A lysine stands out on the DUF779 domain-containing protein from Helicobacter: beside a largely hydrophobic strand, it forms the only salt bridge to our starting antibody Fv. Every structure here, and every rise or fall in affinity, is a computed estimate rather than a measurement.

Target sequence: MTKVQDIEITQEAKDLLAELKAENNDSLILYLSGGCCDGSALLCYEKNDFKLGNSDVLLGIVENVGIYTHISHFSFLKNNTFLLYVENGNGSEYSLEYGKNKYFVLNTNICQKN

Starting Fv: VH: QVQLVQSGAEVKKPGSSVKVSCKASGGSILSFFISWVRQAPGQGLEWMGWINPILDRTNYAQKFQGRVIITADESSNTAYMELNSLKSEDTAVYYCAKIEELYDSDSGYSSVFILGIWGQGTMVTVSS VL: DIVLTQTPLSLPVSLGDQASISCRSSQSLLDDSGNNYLHWYLQKPGQSPKLLIYKVSNRLSGVPDRFSGSGSGTDFTLKISRVEAEDLGVYFCSQNFQPLIYTFGAGTKLELK

This is the structural model for those sequences.
């Protein structure tokens, strides 16, 4: 059967999500807090530690984890493709993967630099 | 609370097309995926596809690929489903539904994306 | 395609009876984390379907505790301990083991004898 993919995701990002799911009872949310061109503003929270507001929208779903962002990004985000991957380093101290020497990055075709 | 209100019943001839509307109120159509499901008389429910309105991305069930077009219009806060090349077996009630993420808030344990809020349905009858 | 087979297709009852509805899946709905992606909807006459229970046994807010769901893998059951008039209608099981891909059982009509 054809796999449903709204946002592309690397195997390394799948593996990191699986690790975090095991540590957090499968209760994860991903939130894009800044513009996609600001570099790695994607944060992973345990759902009880994060509350979505009325202006937050569902951007996509990967590995049964919702990715949300503020609706003010709409005009920037419309008609783009996204890649969820992992970079080395600690990323944000507010993200669950902090301390694992790797962190999530959500990148878009507009902001992809070769 | 989001509500979904659909356009009225349609009678169509074989070979024609139908376009059903689904207007959101109490929230922005951009905030959630909209799914379309149909129910033929005396039969069960059949998922047709969904749209991610913020990315303008669609996914269609294989059975409907090539005949269905799902769109969303931010200015009217309305989603649409168009079914082309209609046949008598396309006679059904057509529903739009909001895809919702649910989880047990007491435990915080794993979520699921289900069809939570449904429109009232639109009867489409295809007859010669 | 994951096929859901419901039995019975028609379930005549008297008010106050216990009702039991079976849903069998052609493939396991159990993921590696122990979640089963099987849900129950009720469609009352003249209405759209409404979700009652998600992931086997989790009742939506406002659903009475006389409704209970059980099962795992391929075999699932919805029980109503004491049927009331507002419980009449067609019950559908549904699955989305693959995220955002949905199939439904054919329905079980709960009706008065």
């Amino acid at each position: 059967m054809t796999k449903v993919q709204d946002i592309e995701i690397t195997q390394e990002a799948k593996d990191l999500l699986a690790e975090l799911k095991a540590e957090n009872n499968d209760s994860l949310i991903l939130y894009l807090s800044g513009g996609c061109c600001d570099g790695s503003a994607l944060l992973c929270y345990e759902k009880n530690d994060f509350k979505l507001g009325n202006s937050d929208v569902l951007l996509g779903i990967v590995e049964n984890v919702g990715i949300y962002t503020h609706i003010s990004h709409f005009s920037f985000l419309k008609n783009n493709t996204f890649l969820l991957y992992v970079e080395n380093g600690n990323g944000s101290e507010y993200s669950l993967e902090y301390g694992k020497n790797k962190y999530f990055v959500l990148n878009t075709n507009i902001c992809q630099k070769n | 609370q989001v509500q979904l209100v659909q356009s009225g019943a349609e009678v169509k001839k074989p070979g024609s097309s139908v376009k059903v509307s689904c207007k959101a109120s109490g929230g922005s159509i951009l905030s959630f995926f909209i799914s379309w499901v149909r129910q033929a008389p005396g039969q069960g429910l059949e998922w047709m596809g969904w749209i991610n309105p913020i990315l303008d991305r669609t996914n269609y069930a294989q059975k409907f690929q090539g005949r269905v077009i799902i769109t969303a219009d931010e200015s009217s806060n309305t989603a649409y489903m168009e079914l082309n090349s209609l046949k008598s077996e396309d006679t059904a009630v057509y529903y739009c539904a909001k895809i919702e993420e649910l989880y047990d808030s007491d435990s915080g344990y794993s979520s699921v994306f289900i069809l939570g809020i449904w429109g009232q349905g639109t009867m489409v009858t295809v007859s010669s | 395609d994951i096929v859901l087979t419901q039995t019975p297709l028609s379930l005549p009852v008297s008010l106050g009876d216990q009702a039991s509805i079976s849903c069998r899946s052609s493939q396991s709905l159990l993921d590696d984390s122990g979640n089963n992606y099987l849900h129950w909807y009720l469609q009352k006459p003249g209405q759209s379907p409404k979700l009652l229970i998600y992931k086997v046994s989790n009742r939506l807010s406002g659903v009475p505790d006389r409704f209970s769901g059980s099962g795992s893998g391929t075999d699932f059951t919805l029980k109503i301990s004491r049927v009331e008039a507002e419980d009449l209608g067609v019950y559908f099981c549904s699955q989305n083991f693959q995220p955002l891909i949905y199939t439904f059982g054919a329905g079980t009509k709960l009706e008065l004898k």

Antibody residues are marked HC (heavy chain) or LC (light chain), and unmarked residues are the target's. Numbering is sequential along each chain. Initially, CDR-H2 covers Val57 and Leu59, HC Glu101 pairs with the lysine, Lys47, and CDR-L1 meets Asp26 and Asn64. Each variant is made from, and compared with, the best design so far, called the reference.

## Variant 1

Problem: What do HC I54L in CDR-H2 and LC P99G in CDR-L3 do?

Solution: Predicted affinity increases, and this becomes the reference. HC Leu54 keeps the isoleucine's packing against Val57 and Leu59 but not Phe74. LC Gly99, like the proline, only grazes the target. The contacts do not clearly explain the gain, though glycine may relax the loop.

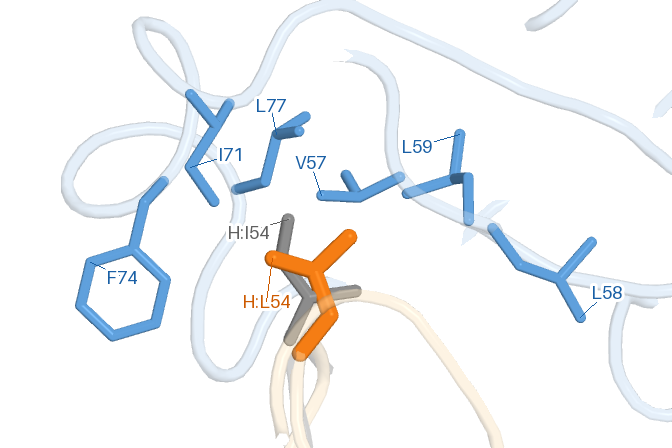
HC I54L near Val57, Leu59 and Phe74, with the old side chain gray, the new one orange and target residues blue. Throughout, dashed lines are the polar contacts of just the one model drawn; some don't hold up in repeat predictions, and the text doesn't count them.

## Variant 2

Problem: How do HC L54M, HC R57Y and LC Q98R fare?

Solution: The variant is predicted to bind far worse. HC Met54 leaves Leu59 for Phe74 and Leu77. HC Tyr57 replaces a hydrogen bond to the Asp6 backbone with packing, and LC Arg98 loses a backbone bond to Val4. The new packing may not repay those bonds.

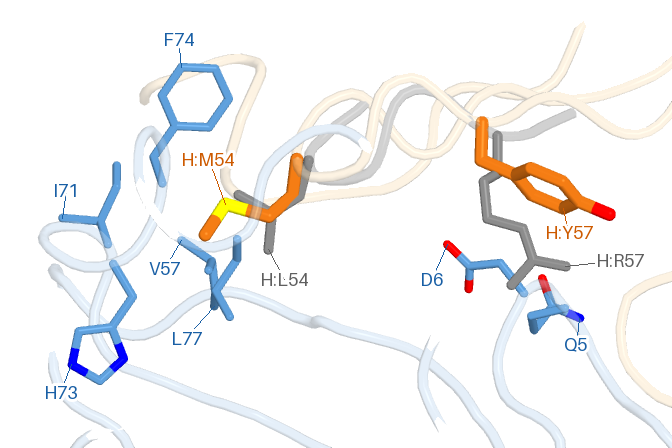
HC L54M and HC R57Y with Gln5, Asp6, Val57 and Phe74.

## Variant 3

Problem: What follows from HC F33M, HC Y109L and LC I101M?

Solution: Predicted affinity decreases sharply. In CDR-H1, HC Phe33 spans Asp6, Leu58 and Ile61, whereas methionine keeps only Leu58, suggesting that a broad ring suits this surface. LC Met101 also gives up Val4, while HC position 109 stays peripheral.

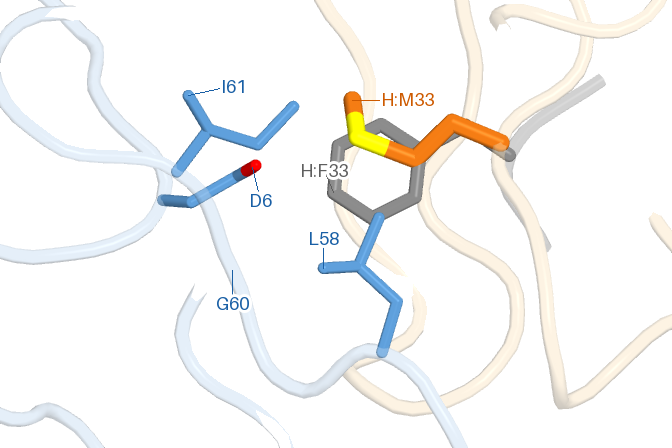
HC F33M beside Asp6, Leu58 and Ile61.

## Variant 4

Problem: Do HC S31K, HC L55N and HC Y109L help or hurt?

Solution: They are computed to be strongly unfavorable, and no reliable complex emerges. HC Leu55 rests against Leu59, Leu77 and Phe82, a greasy patch that probably suits asparagine poorly. The other two positions hardly touch the target in the reference.

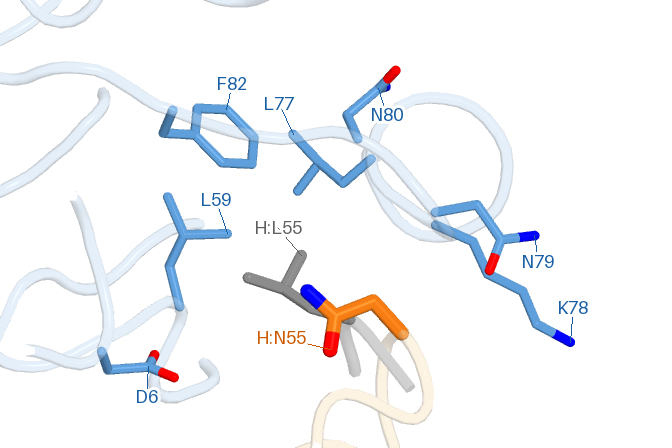
HC L55N laid onto the reference pose, near Leu59, Leu77 and Phe82.

## Variant 5

Problem: What about HC N52Y, HC S111K and LC Q98W?

Solution: This is a much poorer predicted binder, with no dependable placement. In the reference, HC Asn52 hydrogen-bonds to Asp6 and the Leu59 backbone, while the backbones of HC Ser111 and LC Gln98 bond to Asn64 and Val4, respectively. Larger side chains may crowd these close approaches.

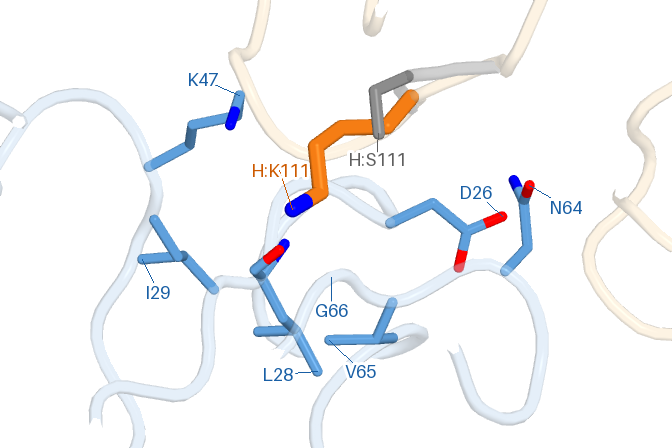
HC S111K laid onto the reference pose, near Asp26, Lys47 and Asn64.

## Variant 6

Problem: Where do HC R57F and HC S105N lead?

Solution: Predicted affinity decreases. HC Phe57 lies along Lys3 through Asp6 but cannot donate arginine's hydrogen bond, and HC Asn105 loses a faint contact with Asn48. As with tyrosine, a ring seems a poor substitute beside this polar loop.

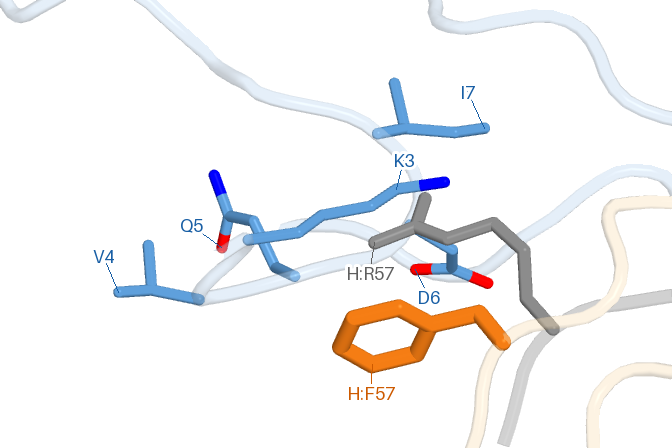
HC R57F alongside Lys3, Val4, Gln5 and Asp6.

## Variant 7

Problem: How does the Fv respond to HC D56T, HC E101F and LC Q98K?

Solution: It is predicted to bind much worse, and its position becomes uncertain. In CDR-H3, phenylalanine can reproduce neither HC Glu101's salt bridge to Lys47 nor its hydrogen bond to Tyr68. That is a plausible cause, though the other mutations may contribute.

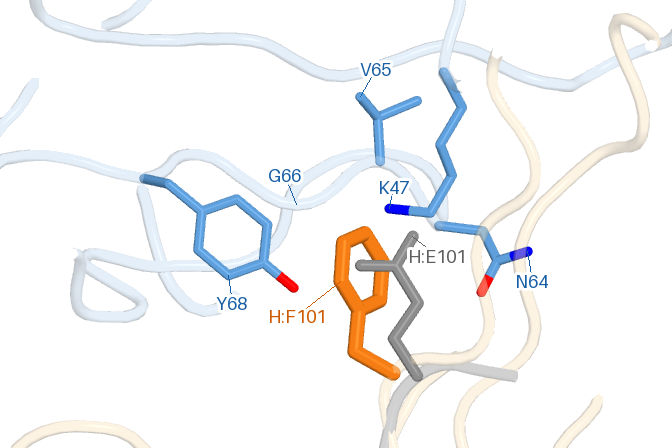
HC E101F laid onto the reference pose, near Lys47 and Tyr68.

## Variant 8

Problem: What is the effect of HC L54N with LC S33Y?

Solution: Predicted affinity decreases steeply, leaving no trustworthy structure. Asparagine puts a polar amide where HC Leu54 meets Val57 and Leu59, probably weakening hydrophobic packing. Tyrosine adds bulk where LC Ser33 only brushes Asp26.

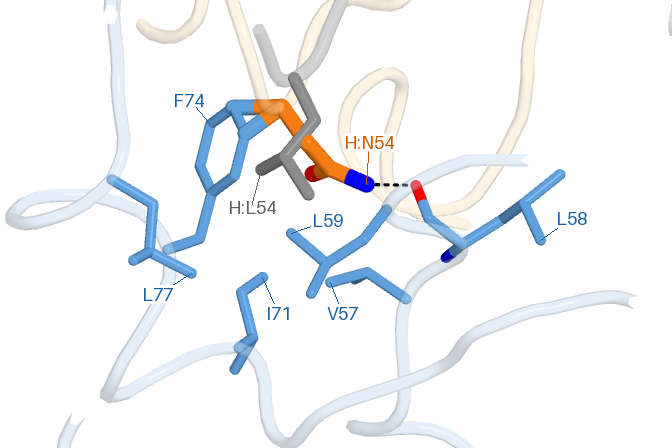
HC L54N near Val57, Leu59 and Phe74.

## Variant 9

Problem: What comes of LC D31S, LC F97P and LC Q98D?

Solution: This is a far better predicted binder and becomes the reference. The Fv shifts, and LC positions 97 and 98 leave Met1 and Val4 to form backbone hydrogen bonds with Asn64. HC Ser110 gains a bond to the Asp26 backbone. LC Ser31 makes no lasting contact, but removing a negative charge may ease the approach to Asp26, while proline may stiffen CDR-L3. No mutation can be credited alone.

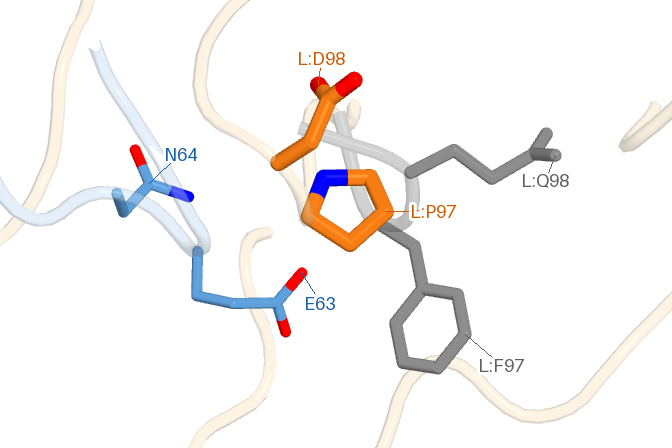
LC Q98D and LC F97P near Glu63 and Asn64, with the old binder laid onto the new pose.

## Variant 10

Problem: How do HC S31T, LC D98N and LC G99I compare?

Solution: They are computed to be highly unfavorable. HC Thr31 picks up Val57, but LC Asn98 loses the backbone bond to Asn64, and LC Ile99 finds no stable partner. Replacing glycine with a branched residue may distort the loop.

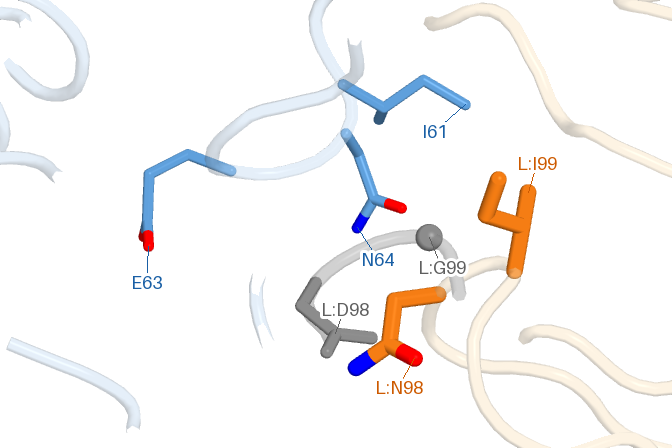
LC D98N and LC G99I near Ile61, Glu63 and Asn64.

## Variant 11

Problem: What happens with HC E101V, HC G108T and HC V112H, all in CDR-H3?

Solution: The result is a poorer predicted binder. HC Val101 loses the salt bridge to Lys47 and the hydrogen bond to Tyr68, while the other two positions remain marginal. Together with variant 7, this suggests that the carboxylate matters.

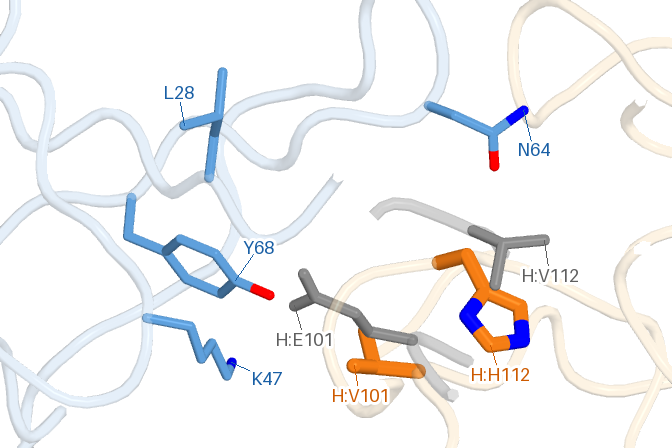
HC E101V and HC V112H with Lys47, Asn64 and Tyr68.

## Variant 12

Problem: Do HC S31K, HC Y109F and HC F113V raise or lower predicted affinity?

Solution: Predicted affinity decreases greatly. HC Val113 still meets Ile61 and Asn64, but loses Gly66 and the backbone bond to Asn64. HC Phe109 loses Lys47 packing and a bond to Asn48. A new bond from HC Lys31 to the Asn54 backbone apparently cannot offset a looser CDR-H3.

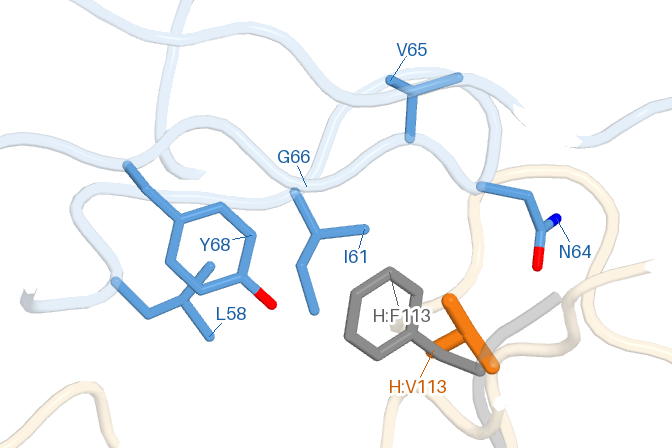
HC F113V near Ile61, Asn64 and Gly66.

## Variant 13

Problem: What do LC S33N, LC Y37F and LC L100F bring?

Solution: The Fv is predicted to bind far worse. It shifts, LC Asn33 trades Ala18 and Lys21 for Asp26, and LC Phe100 adds Val4. LC Phe37 lacks tyrosine's hydroxyl and loses hydrogen bonds to Lys21 and Asp26, which may outweigh the additions.

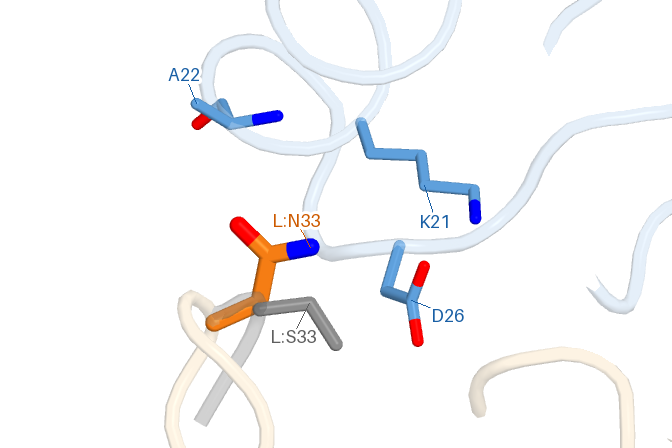
LC S33N near Lys21 and Asp26, with the old binder laid onto the new pose.

## Variant 14

Problem: How do two methionines, HC N52M and HC F113M, perform?

Solution: The pair is computed to be very unfavorable, with no convincing bound arrangement. Methionine offers neither HC Asn52's amide for the Leu59 backbone nor HC Phe113's flat ring for Ile61, Asn64 and Gly66. Either loss could be responsible.

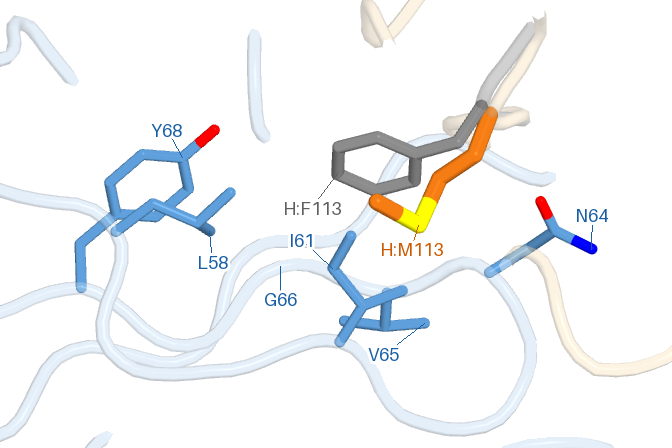
HC F113M laid onto the reference pose, near Ile61, Asn64 and Gly66.

## Variant 15

Problem: What results from HC S110D and LC P97K?

Solution: They give a much poorer predicted binder. The Fv moves, HC Asp110 loses serine's bond to the Asp26 backbone, and LC Lys97 loses proline's backbone bond to Asn64. Repulsion from Asp26 and a more flexible CDR-L3 are both plausible causes.

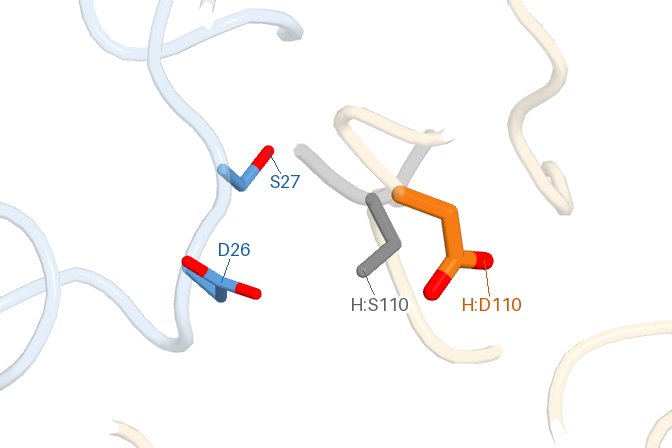
HC S110D beside Asp26 and Ser27.

## What the target wants

The best design is variant 9, predicted to bind far better than the start. It carries HC I54L with LC D31S, F97P, Q98D and P99G.

Final Fv: VH: QVQLVQSGAEVKKPGSSVKVSCKASGGSILSFFISWVRQAPGQGLEWMGWINPLLDRTNYAQKFQGRVIITADESSNTAYMELNSLKSEDTAVYYCAKIEELYDSDSGYSSVFILGIWGQGTMVTVSS VL: DIVLTQTPLSLPVSLGDQASISCRSSQSLLSDSGNNYLHWYLQKPGQSPKLLIYKVSNRLSGVPDRFSGSGSGTDFTLKISRVEAEDLGVYFCSQNPDGLIYTFGAGTKLELK

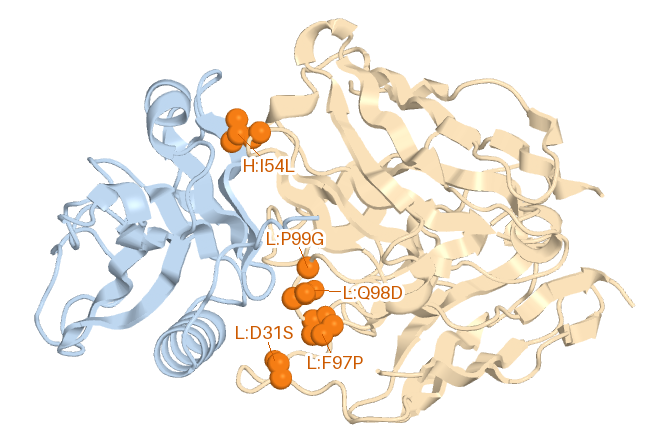
The whole final complex, with the target pale blue, the binder pale orange and side chains that differ from the start as orange spheres.

Because the mutations come in groups, preferences at single positions are inferences. Along the strand from Val57 to Ile61, the predictions favor hydrophobic cover: leucines at HC 54 and 55, and aromatic rings at HC 33 and 113.

Around that patch, they favor specific polar partners: HC Glu101 for Lys47 and Tyr68, LC Tyr37 for Lys21 and Asp26, and HC Asn52, HC Arg57 and small serines at HC 110 and 111 for the target's backbone. In CDR-L3, they favor proline, aspartate and glycine at LC 97 to 99, a stretch that presents its backbone to Asn64.

The predictions disfavor polar residues on the hydrophobic patch, bulk where hydrogen bonds require a close approach, added negative charge beside Asp26, and extra packing gained at the expense of a hydrogen bond.